How does an antibody grip a surface that mixes acidic, basic and greasy side chains? Burying the greasy groups is rewarding, but any charge buried with them needs a partner to replace its lost water. That is the problem posed by the FeoA-like domain-containing protein, a bacterial protein associated with ferrous iron transport.

Target sequence: MQAINLTDLKHGKDAQILEISKTLPGVQEKLIAMGILPGKTISLLHSFPSYVFQIGHSRFAVDHEIASAISIKMLEI

Starting antibody Fv: VH: EVQLVESGGDLVKPGGSLKLSCAASRFTFSRSTMSWVRQTPDKRLEWVATITGTGDYTYYPDSVKGRFTISRDNAKNTLYLQMSSLRSEDTAMYYCARNLHDAMAYWGQGTSVTVSS VL: DVVMTQTPLSLPVSLGDQASISCRSSQSLLDEFGEINLHWYLQKPGQSPKVLMYKVSNRFSGVSDRFSGSGSGTDFTLKISRVEAEDLGVYFCSQAKEDLVTFGAGTKLELK

This is the structural model for those sequences.
Amino acid sequence: MQAINLTDLKHGKDAQILEISKTLPGVQEKLIAMGILPGKTISLLHSFPSYVFQIGHSRFAVDHEIASAISIKMLEI
Amino acid sequence: EVQLVESGGDLVKPGGSLKLSCAASRFTFSRSTMSWVRQTPDKRLEWVATITGTGDYTYYPDSVKGRFTISRDNAKNTLYLQMSSLRSEDTAMYYCARNLHDAMAYWGQGTSVTVSS
Amino acid sequence: DVVMTQTPLSLPVSLGDQASISCRSSQSLLDEFGEINLHWYLQKPGQSPKVLMYKVSNRFSGVSDRFSGSGSGTDFTLKISRVEAEDLGVYFCSQAKEDLVTFGAGTKLELK
């Protein structure tokens, strides 16, 4: 059973960030400093060449490896 | 090491169709953005298509949009390129590539497509 | 569309030389997030292309530290500090702005 991350989110759908993976050195700390935190609602806007997403009124772009580190839960309602 | 093996290249007539395959192994295929890139006889590289890991989103340049379809079967670790309405300018070596860091990081050995009357 | 212009098209060298290859874009590659998707590839004779550099200055794993990339906006350079025989081939740059990918025409690095 594979974990669901930001790269699995369909464009324009909302999800909740569950955790940030610790496997990439320094990435968790950087994302936290940017306000990309567990509990936040995240919406994916674009997937190529980079993953562009929105939290509140702020937009962010990350590559595939970083996007894969953002574990999510789908918000189906 | 990442392994990508293209197949299905052939000689076809203009207006014809052809389906290319790329067998992928030694990485998590279902989590990887994948691309097709072609090299024309003059050795120029042209991006042809990209598909996200889930297959939900596909991207094409105008030169092939509406004629080519990139697809994937994650259960079989296989990437496809369905080509239709083929033209002589589609003659090229077609490479399968795995994207990493938003670049086309790993390339197969290619499969040759010739469109000639 | 973004046009990528590489110079020179052919670069004759002796082994041990420093080499410098230029790639210029028809518009700025800097996106609204401060990223530049400018990448470098090497195609050795008889082989498929292989990635060297991503996002201007980052070497892919296993790429020699003799390679360095630099540039900003529209002007980008790949440098090789000491050319070795394994470096010979055609170097391509690419960009990926606004979900379209384009490549330069290539620079052939060859022995004098």

HC and LC mark the antibody's heavy and light chains, each numbered sequentially; residues without a chain label belong to the target. All structures here are predicted, and every outcome comes from scoring a modelled interface, not from experiment. The starting design, our first parent sequence, has no reliably predicted placement on the target.

## Round 1

Problem: What happens with HC D56S + Y57I + D102E, which trim CDR-H2 and lengthen an acid in CDR-H3?

Solution: The edits are expected to hurt. Neither version docks convincingly, so contacts cannot tell us why.

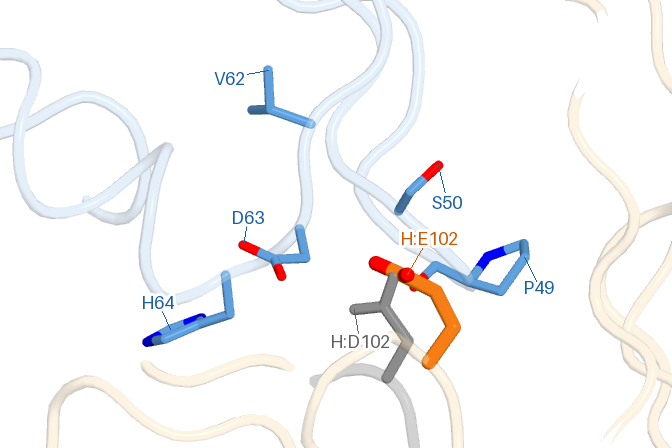
HC D102E near S50, V62 and D63, with the old side chain gray, the new one orange and target residues blue. Throughout, dashed lines are the polar contacts of just the one model drawn; the text counts only contacts that most of the models share.

## Round 2

Problem: HC T54Y + Y59F and LC D99G add a ring to CDR-H2, remove a hydroxyl there and take an acid from CDR-L3. What follows?

Solution: The set is computed to be unfavorable. Placement remains uncertain, leaving the cause unknown.

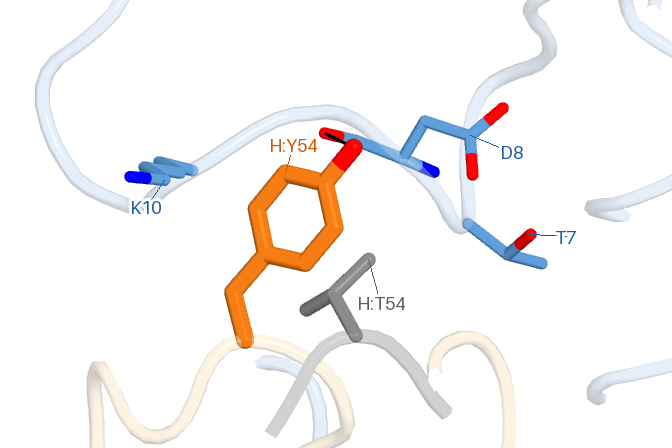
HC T54Y near T7, D8 and K10.

## Round 3

Problem: What about HC Y57R + Y59V + D102T and LC V101F, which make the CDR loops more positive?

Solution: The modelled interface deteriorates, again without a dependable structure to interpret.

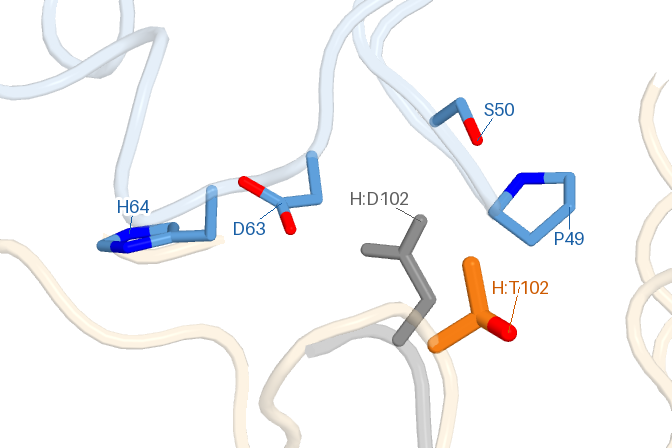
HC D102T near P49, S50 and D63.

## Round 4

Problem: HC S32K and LC A96W + D99L put lysine in CDR-H1 and hydrophobic bulk in CDR-L3. What is the effect?

Solution: These edits are expected to hurt. The antibody still finds no definite site, and the starting design remains the parent sequence.

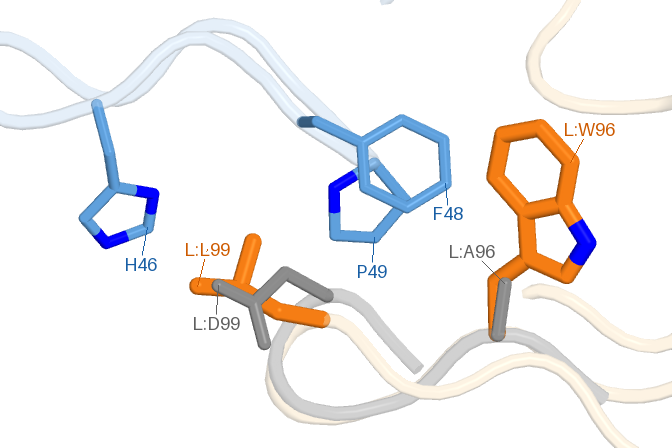
LC A96W + D99L near H46, F48 and P49.

## Round 5

Problem: How do HC R31K + N99Y and LC N37H fare, exchanging a base in CDR-H1 and placing rings in CDR-H3 and CDR-L1?

Solution: The modelled interface improves greatly, and all three edits enter the parent sequence. A defined complex appears. HC Y99 lies against F48, LC H37 meets P49 and hydrogen-bonds to S50, and HC K31 makes a backbone hydrogen bond with H64. Rings plausibly cover the nonpolar F48–P49 loop better than asparagines can, though no edit is tested alone.

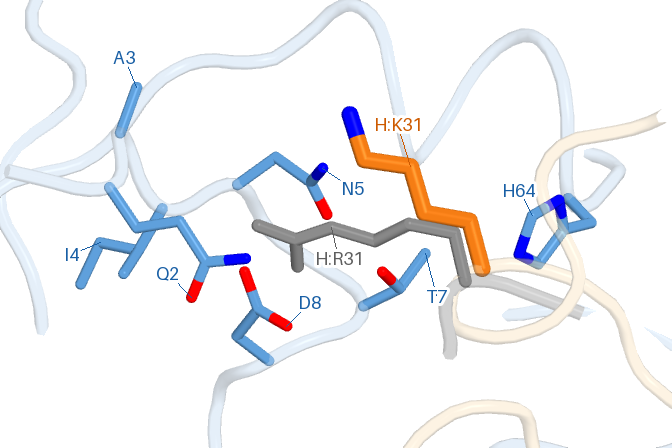
HC R31K near N5, T7, D8 and H64.

## Round 6

Problem: What do HC T54D and LC E35I + D99T do by adding an acid to CDR-H2 and removing acids from CDR-L1 and CDR-L3?

Solution: They are computed to be strongly unfavorable, and the docking becomes uncertain. In the parent sequence, HC T54 grazes T7 and D8, so an aspartate there might be repelled by D8. LC D99 rests against F48, while LC E35 has no consistent partner.

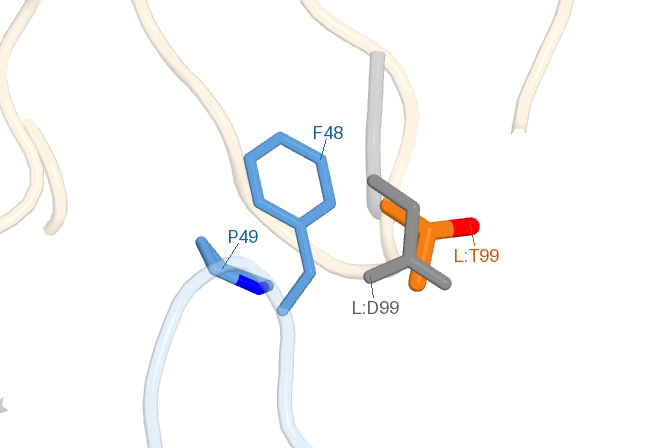
LC D99T beside F48 and P49.

## Round 7

Problem: Consider HC T50P + Y57D + H101R + D102A, split between CDR-H2 and CDR-H3. Which way does the prediction move?

Solution: The modelled interface deteriorates sharply as the antibody shifts. HC R101 replaces a backbone hydrogen bond to E65 with a salt bridge, and HC P50 still meets F48, now joined by HC W47. But HC D57 trades the hydrogen bond to H11's backbone for one to S47, HC A102 loses the bond to S50, and LC H37 and LC D99 leave the F48–P49 loop. An attractive new charge pair does not guarantee a better fit overall.

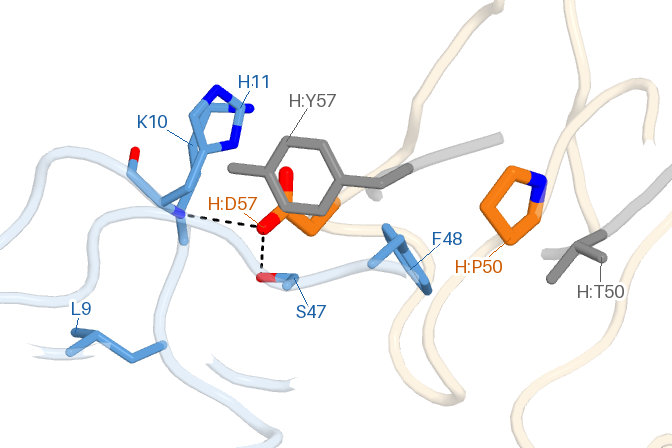
HC T50P + Y57D near K10, H11, S47 and F48.

## Round 8

Problem: HC D56S + Y99H + D102N and LC V101E neutralize heavy-chain acids, shrink a CDR-H3 ring and charge CDR-L3. What results?

Solution: The combination is expected to hurt badly, and no clear complex survives. Serine cannot reproduce the salt bridge from HC D56 to K10, and asparagine alters HC D102, the hydrogen-bond partner of S50. HC Y99 and LC V101 both touch F48, whose ring probably suits a neighboring glutamate poorly.

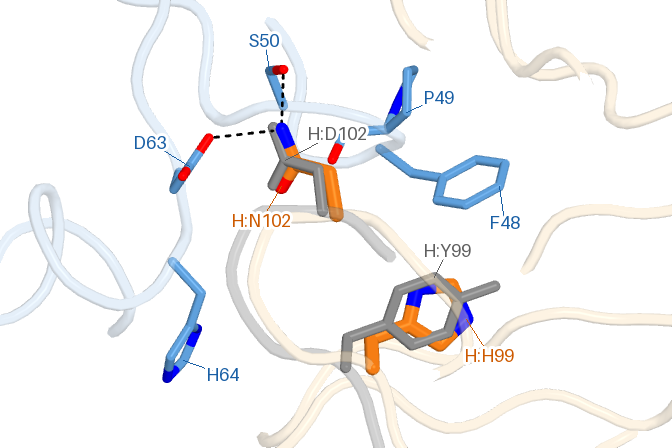
HC Y99H + D102N near F48, S50 and D63.

## Round 9

Problem: What comes of HC K31Y + T50V and LC E32N + A96M, spread over CDR-H1, CDR-H2, CDR-L1 and CDR-L3?

Solution: The result is computed to be very unfavorable, with placement in doubt. Asparagine lacks the charge that pairs LC E32 with R59, and methionine may crowd P49 where LC A96 fits. The heavy-chain edits also alter partners of H64 and F48, so the blame cannot be narrowed.

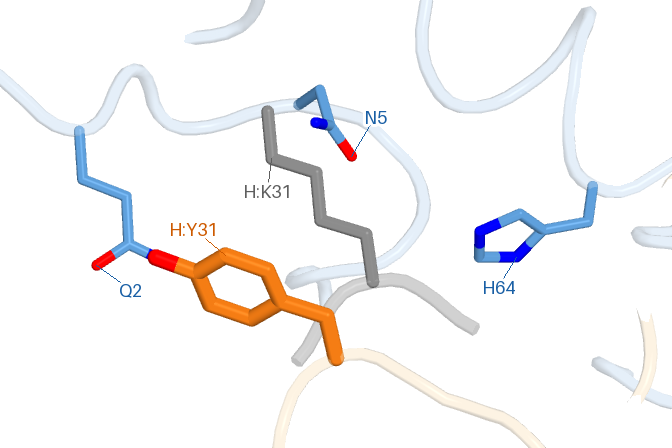
HC K31Y near Q2, N5 and H64.

## Round 10

Problem: HC Y59S + Y99Q and LC E32A give CDR-H2, CDR-H3 and CDR-L1 smaller side chains. How does the design respond?

Solution: The modelled interface deteriorates severely and loses its defined arrangement. Both tyrosines flank F48 in the parent sequence, and their replacements offer much less nonpolar surface. The acid facing R59 is gone too.

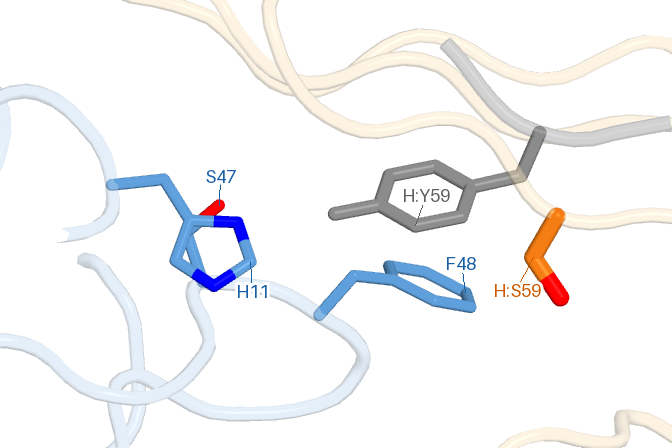
HC Y59S near H11, S47 and F48.

## Round 11

Problem: What happens when HC T33M + D56Y + D102Y and LC F33V enlarge a residue in each heavy-chain CDR and shrink one in CDR-L1?

Solution: The set is expected to help and becomes the parent sequence. HC M33 keeps threonine's contact with F48 and also reaches Y51. HC Y102 gives up aspartate's hydrogen bond to S50 but spreads over S50, V62 and D63, bonding to D63's backbone. Removing an acid beside D63 may also ease repulsion.

There are apparent costs. HC Y56 touches D8 and K10 without the salt bridge, and LC V33 retains V52 and A61 but misses R59 and F60. HC L100 and HC H101 loosen from E65, and LC H37 loses its bond to S50.

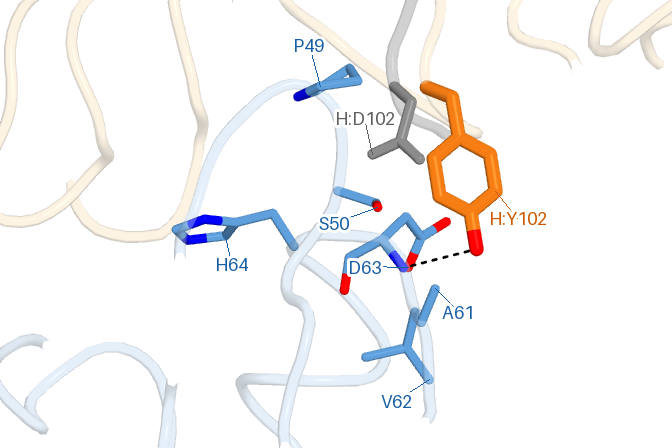
HC D102Y beside S50, V62 and D63.

## Round 12

Problem: How do HC G53R + Y57S + Y102W and LC E32D fare, resizing residues in CDR-H2, CDR-H3 and CDR-L1?

Solution: They are computed to be highly unfavorable, leaving no trustworthy docking. Arginine may not fit where HC G53 skims H64. HC Y57 and HC Y102 lose the phenol groups that meet H11 and D63, and shortening LC E32 may put its partners, H46 and R59, out of reach.

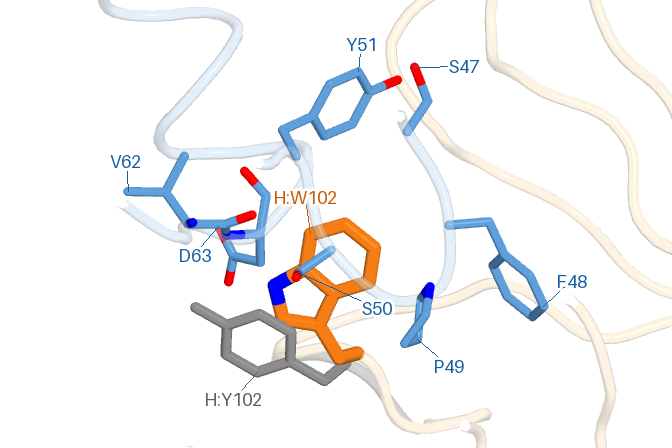
HC Y102W, laid onto the parent sequence's pose, near S50, V62 and D63.

## Round 13

Problem: What is the effect of HC K31T + T50L + L100N and LC D99Y, which touch every heavy-chain CDR and CDR-L3?

Solution: The edits are expected to hurt considerably, and the complex becomes ill defined. HC T50 and LC D99 already contact F48, so enlarging both could overfill that space. The other edits change HC K31, next to H64, and HC L100, which only brushes E65.

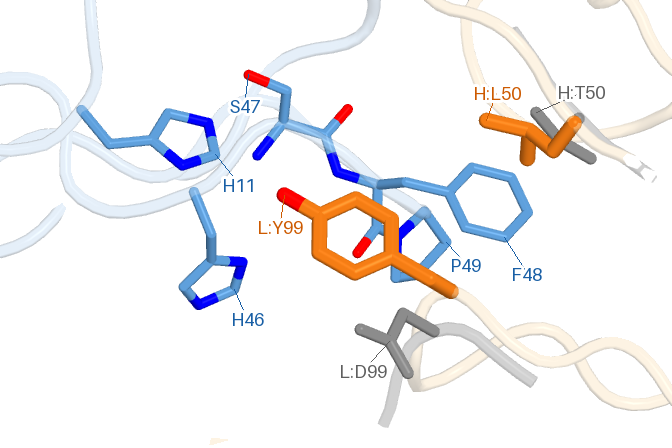
HC T50L and LC D99Y, laid onto the parent sequence's pose, near F48 and P49.

## Round 14

Problem: HC G53S + Y57F + Y102I add a hydroxyl to CDR-H2 and replace tyrosines with purely hydrophobic residues. What is predicted?

Solution: The modelled interface deteriorates markedly. HC F57 leaves H11 for K10, and HC I102 keeps only a contact with D63; neither retains its hydrogen bond to the target backbone. HC M33 also loses Y51. HC S53 hardly touches T7 and H64, and new contacts from HC W47 to F48 and HC Y59 to S47 do not compensate.

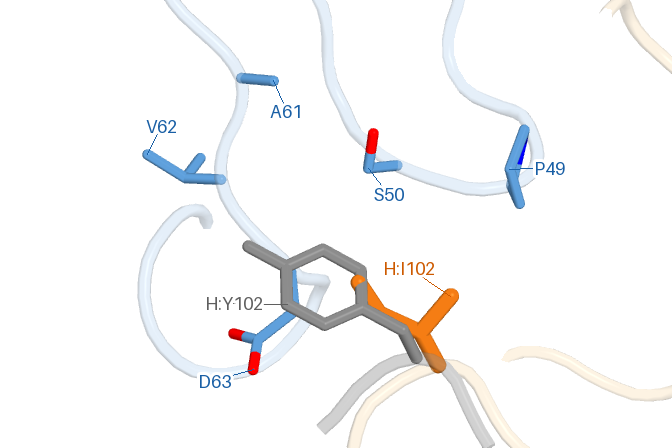
HC Y102I near S50, V62 and D63.

## Round 15

Problem: What if HC Y59F + Y102N and LC V33Y + D99Y move tyrosines from the heavy chain into CDR-L1 and CDR-L3?

Solution: This is computed to be strongly unfavorable, with no settled placement. Asparagine probably cannot span S50, V62 and D63 as HC Y102 does. The other edits alter neighbors of F48, V52 and A61, and could contribute too.

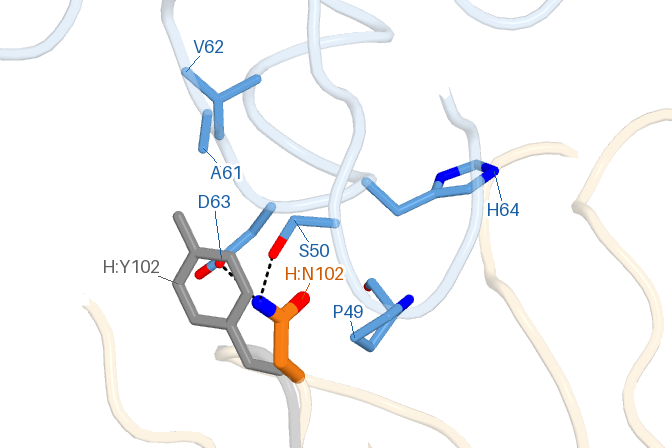
HC Y102N near S50, V62 and D63.

## Round 16

Problem: HC K31M + Y56D + Y102L and LC D99F restore the CDR-H2 acid and make the other positions greasier. What follows?

Solution: The set is expected to hurt greatly, and the docking is unreliable. Leucine has no hydroxyl to offer D63's backbone, and phenylalanine may crowd F48. We cannot tell whether HC D56 regains its salt bridge to K10, or what HC M31 does near H64.

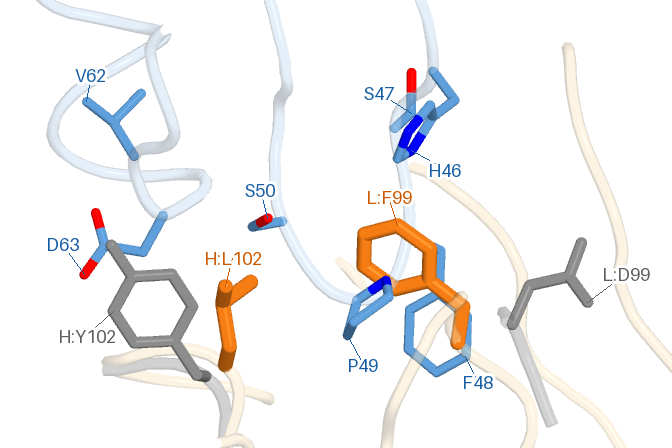
HC Y102L and LC D99F, laid onto the parent sequence's pose, near F48, V62 and D63.

## Round 17

Problem: How do HC Y57F + Y102H and LC H37N fare, keeping rings in CDR-H2 and CDR-H3 while reverting a CDR-L1 position?

Solution: The modelled interface deteriorates substantially. HC H102 covers the same residues as tyrosine but hydrogen-bonds to S50 instead of D63's backbone. HC F57 again abandons H11, now for L9. LC N37 still touches P49 and HC W47 gains F48, but LC E32 loses its salt bridge to R59. As in round 14, the tyrosine hydroxyls appear to matter, although their effects are not separated.

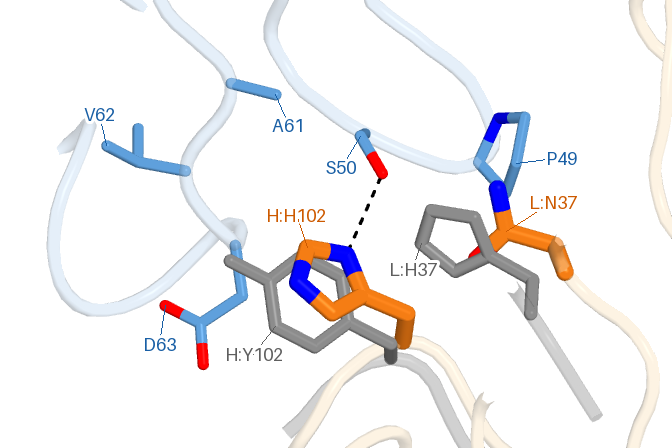
HC Y102H and LC H37N near P49, S50 and D63.

## Round 18

Problem: What do HC Y56D + L100S and LC V33F do, restoring starting residues in CDR-H2 and CDR-L1 and adding a hydroxyl to CDR-H3?

Solution: They are computed to be favorable and are kept. HC D56 recovers the salt bridge to K10, and LC F33 again covers V52, R59, F60 and A61. HC S100 hydrogen-bonds to E65, a carboxylate that leucine only grazed, while LC H37 slips off P49. Since two edits from round 11 are undone here, that earlier gain plausibly came from HC T33M + D102Y.

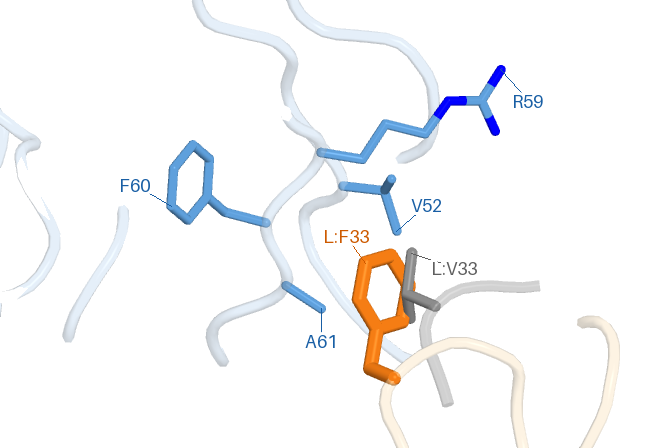
LC V33F beside V52, R59, F60 and A61.

## What this target wants

The best design comes from round 18. It carries HC R31K + T33M + N99Y + L100S + D102Y and LC N37H, and its confidently modelled interface is far better than the start's.

Final sequences: VH: EVQLVESGGDLVKPGGSLKLSCAASRFTFSKSMMSWVRQTPDKRLEWVATITGTGDYTYYPDSVKGRFTISRDNAKNTLYLQMSSLRSEDTAMYYCARYSHYAMAYWGQGTSVTVSS VL: DVVMTQTPLSLPVSLGDQASISCRSSQSLLDEFGEIHLHWYLQKPGQSPKVLMYKVSNRFSGVSDRFSGSGSGTDFTLKISRVEAEDLGVYFCSQAKEDLVTFGAGTKLELK

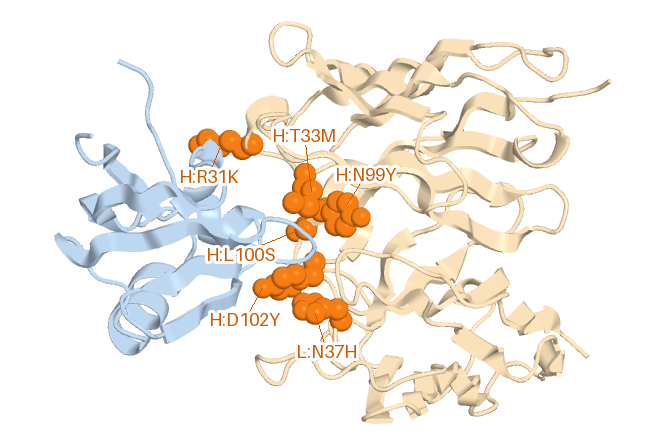
The final complex, with the target pale blue, the binder pale orange and side chains that differ from the start as orange spheres.

The predictions favor a close-fitting pocket around F48, built from the aromatic HC Y59 and HC Y99, the flexible HC M33, and the compact HC T50, LC D99 and LC V101. Small LC A96 meets P49, and a phenyl ring at LC F33 covers the strand surface of V52 and R59 to A61.

Around this core, they favor tyrosines at HC positions 57 and 102, which combine broad contact with hydrogen bonds to the backbones of H11 and D63. They also favor matched polar partners: HC D56 for K10, LC E32 for R59, and HC R98 and HC S100 for E65.

The predictions argue against replacing those tyrosines, stripping the rings around F48, enlarging its compact neighbors, or neutralizing or shortening LC E32. Because every round combines edits, these preferences remain inferences about a predicted complex.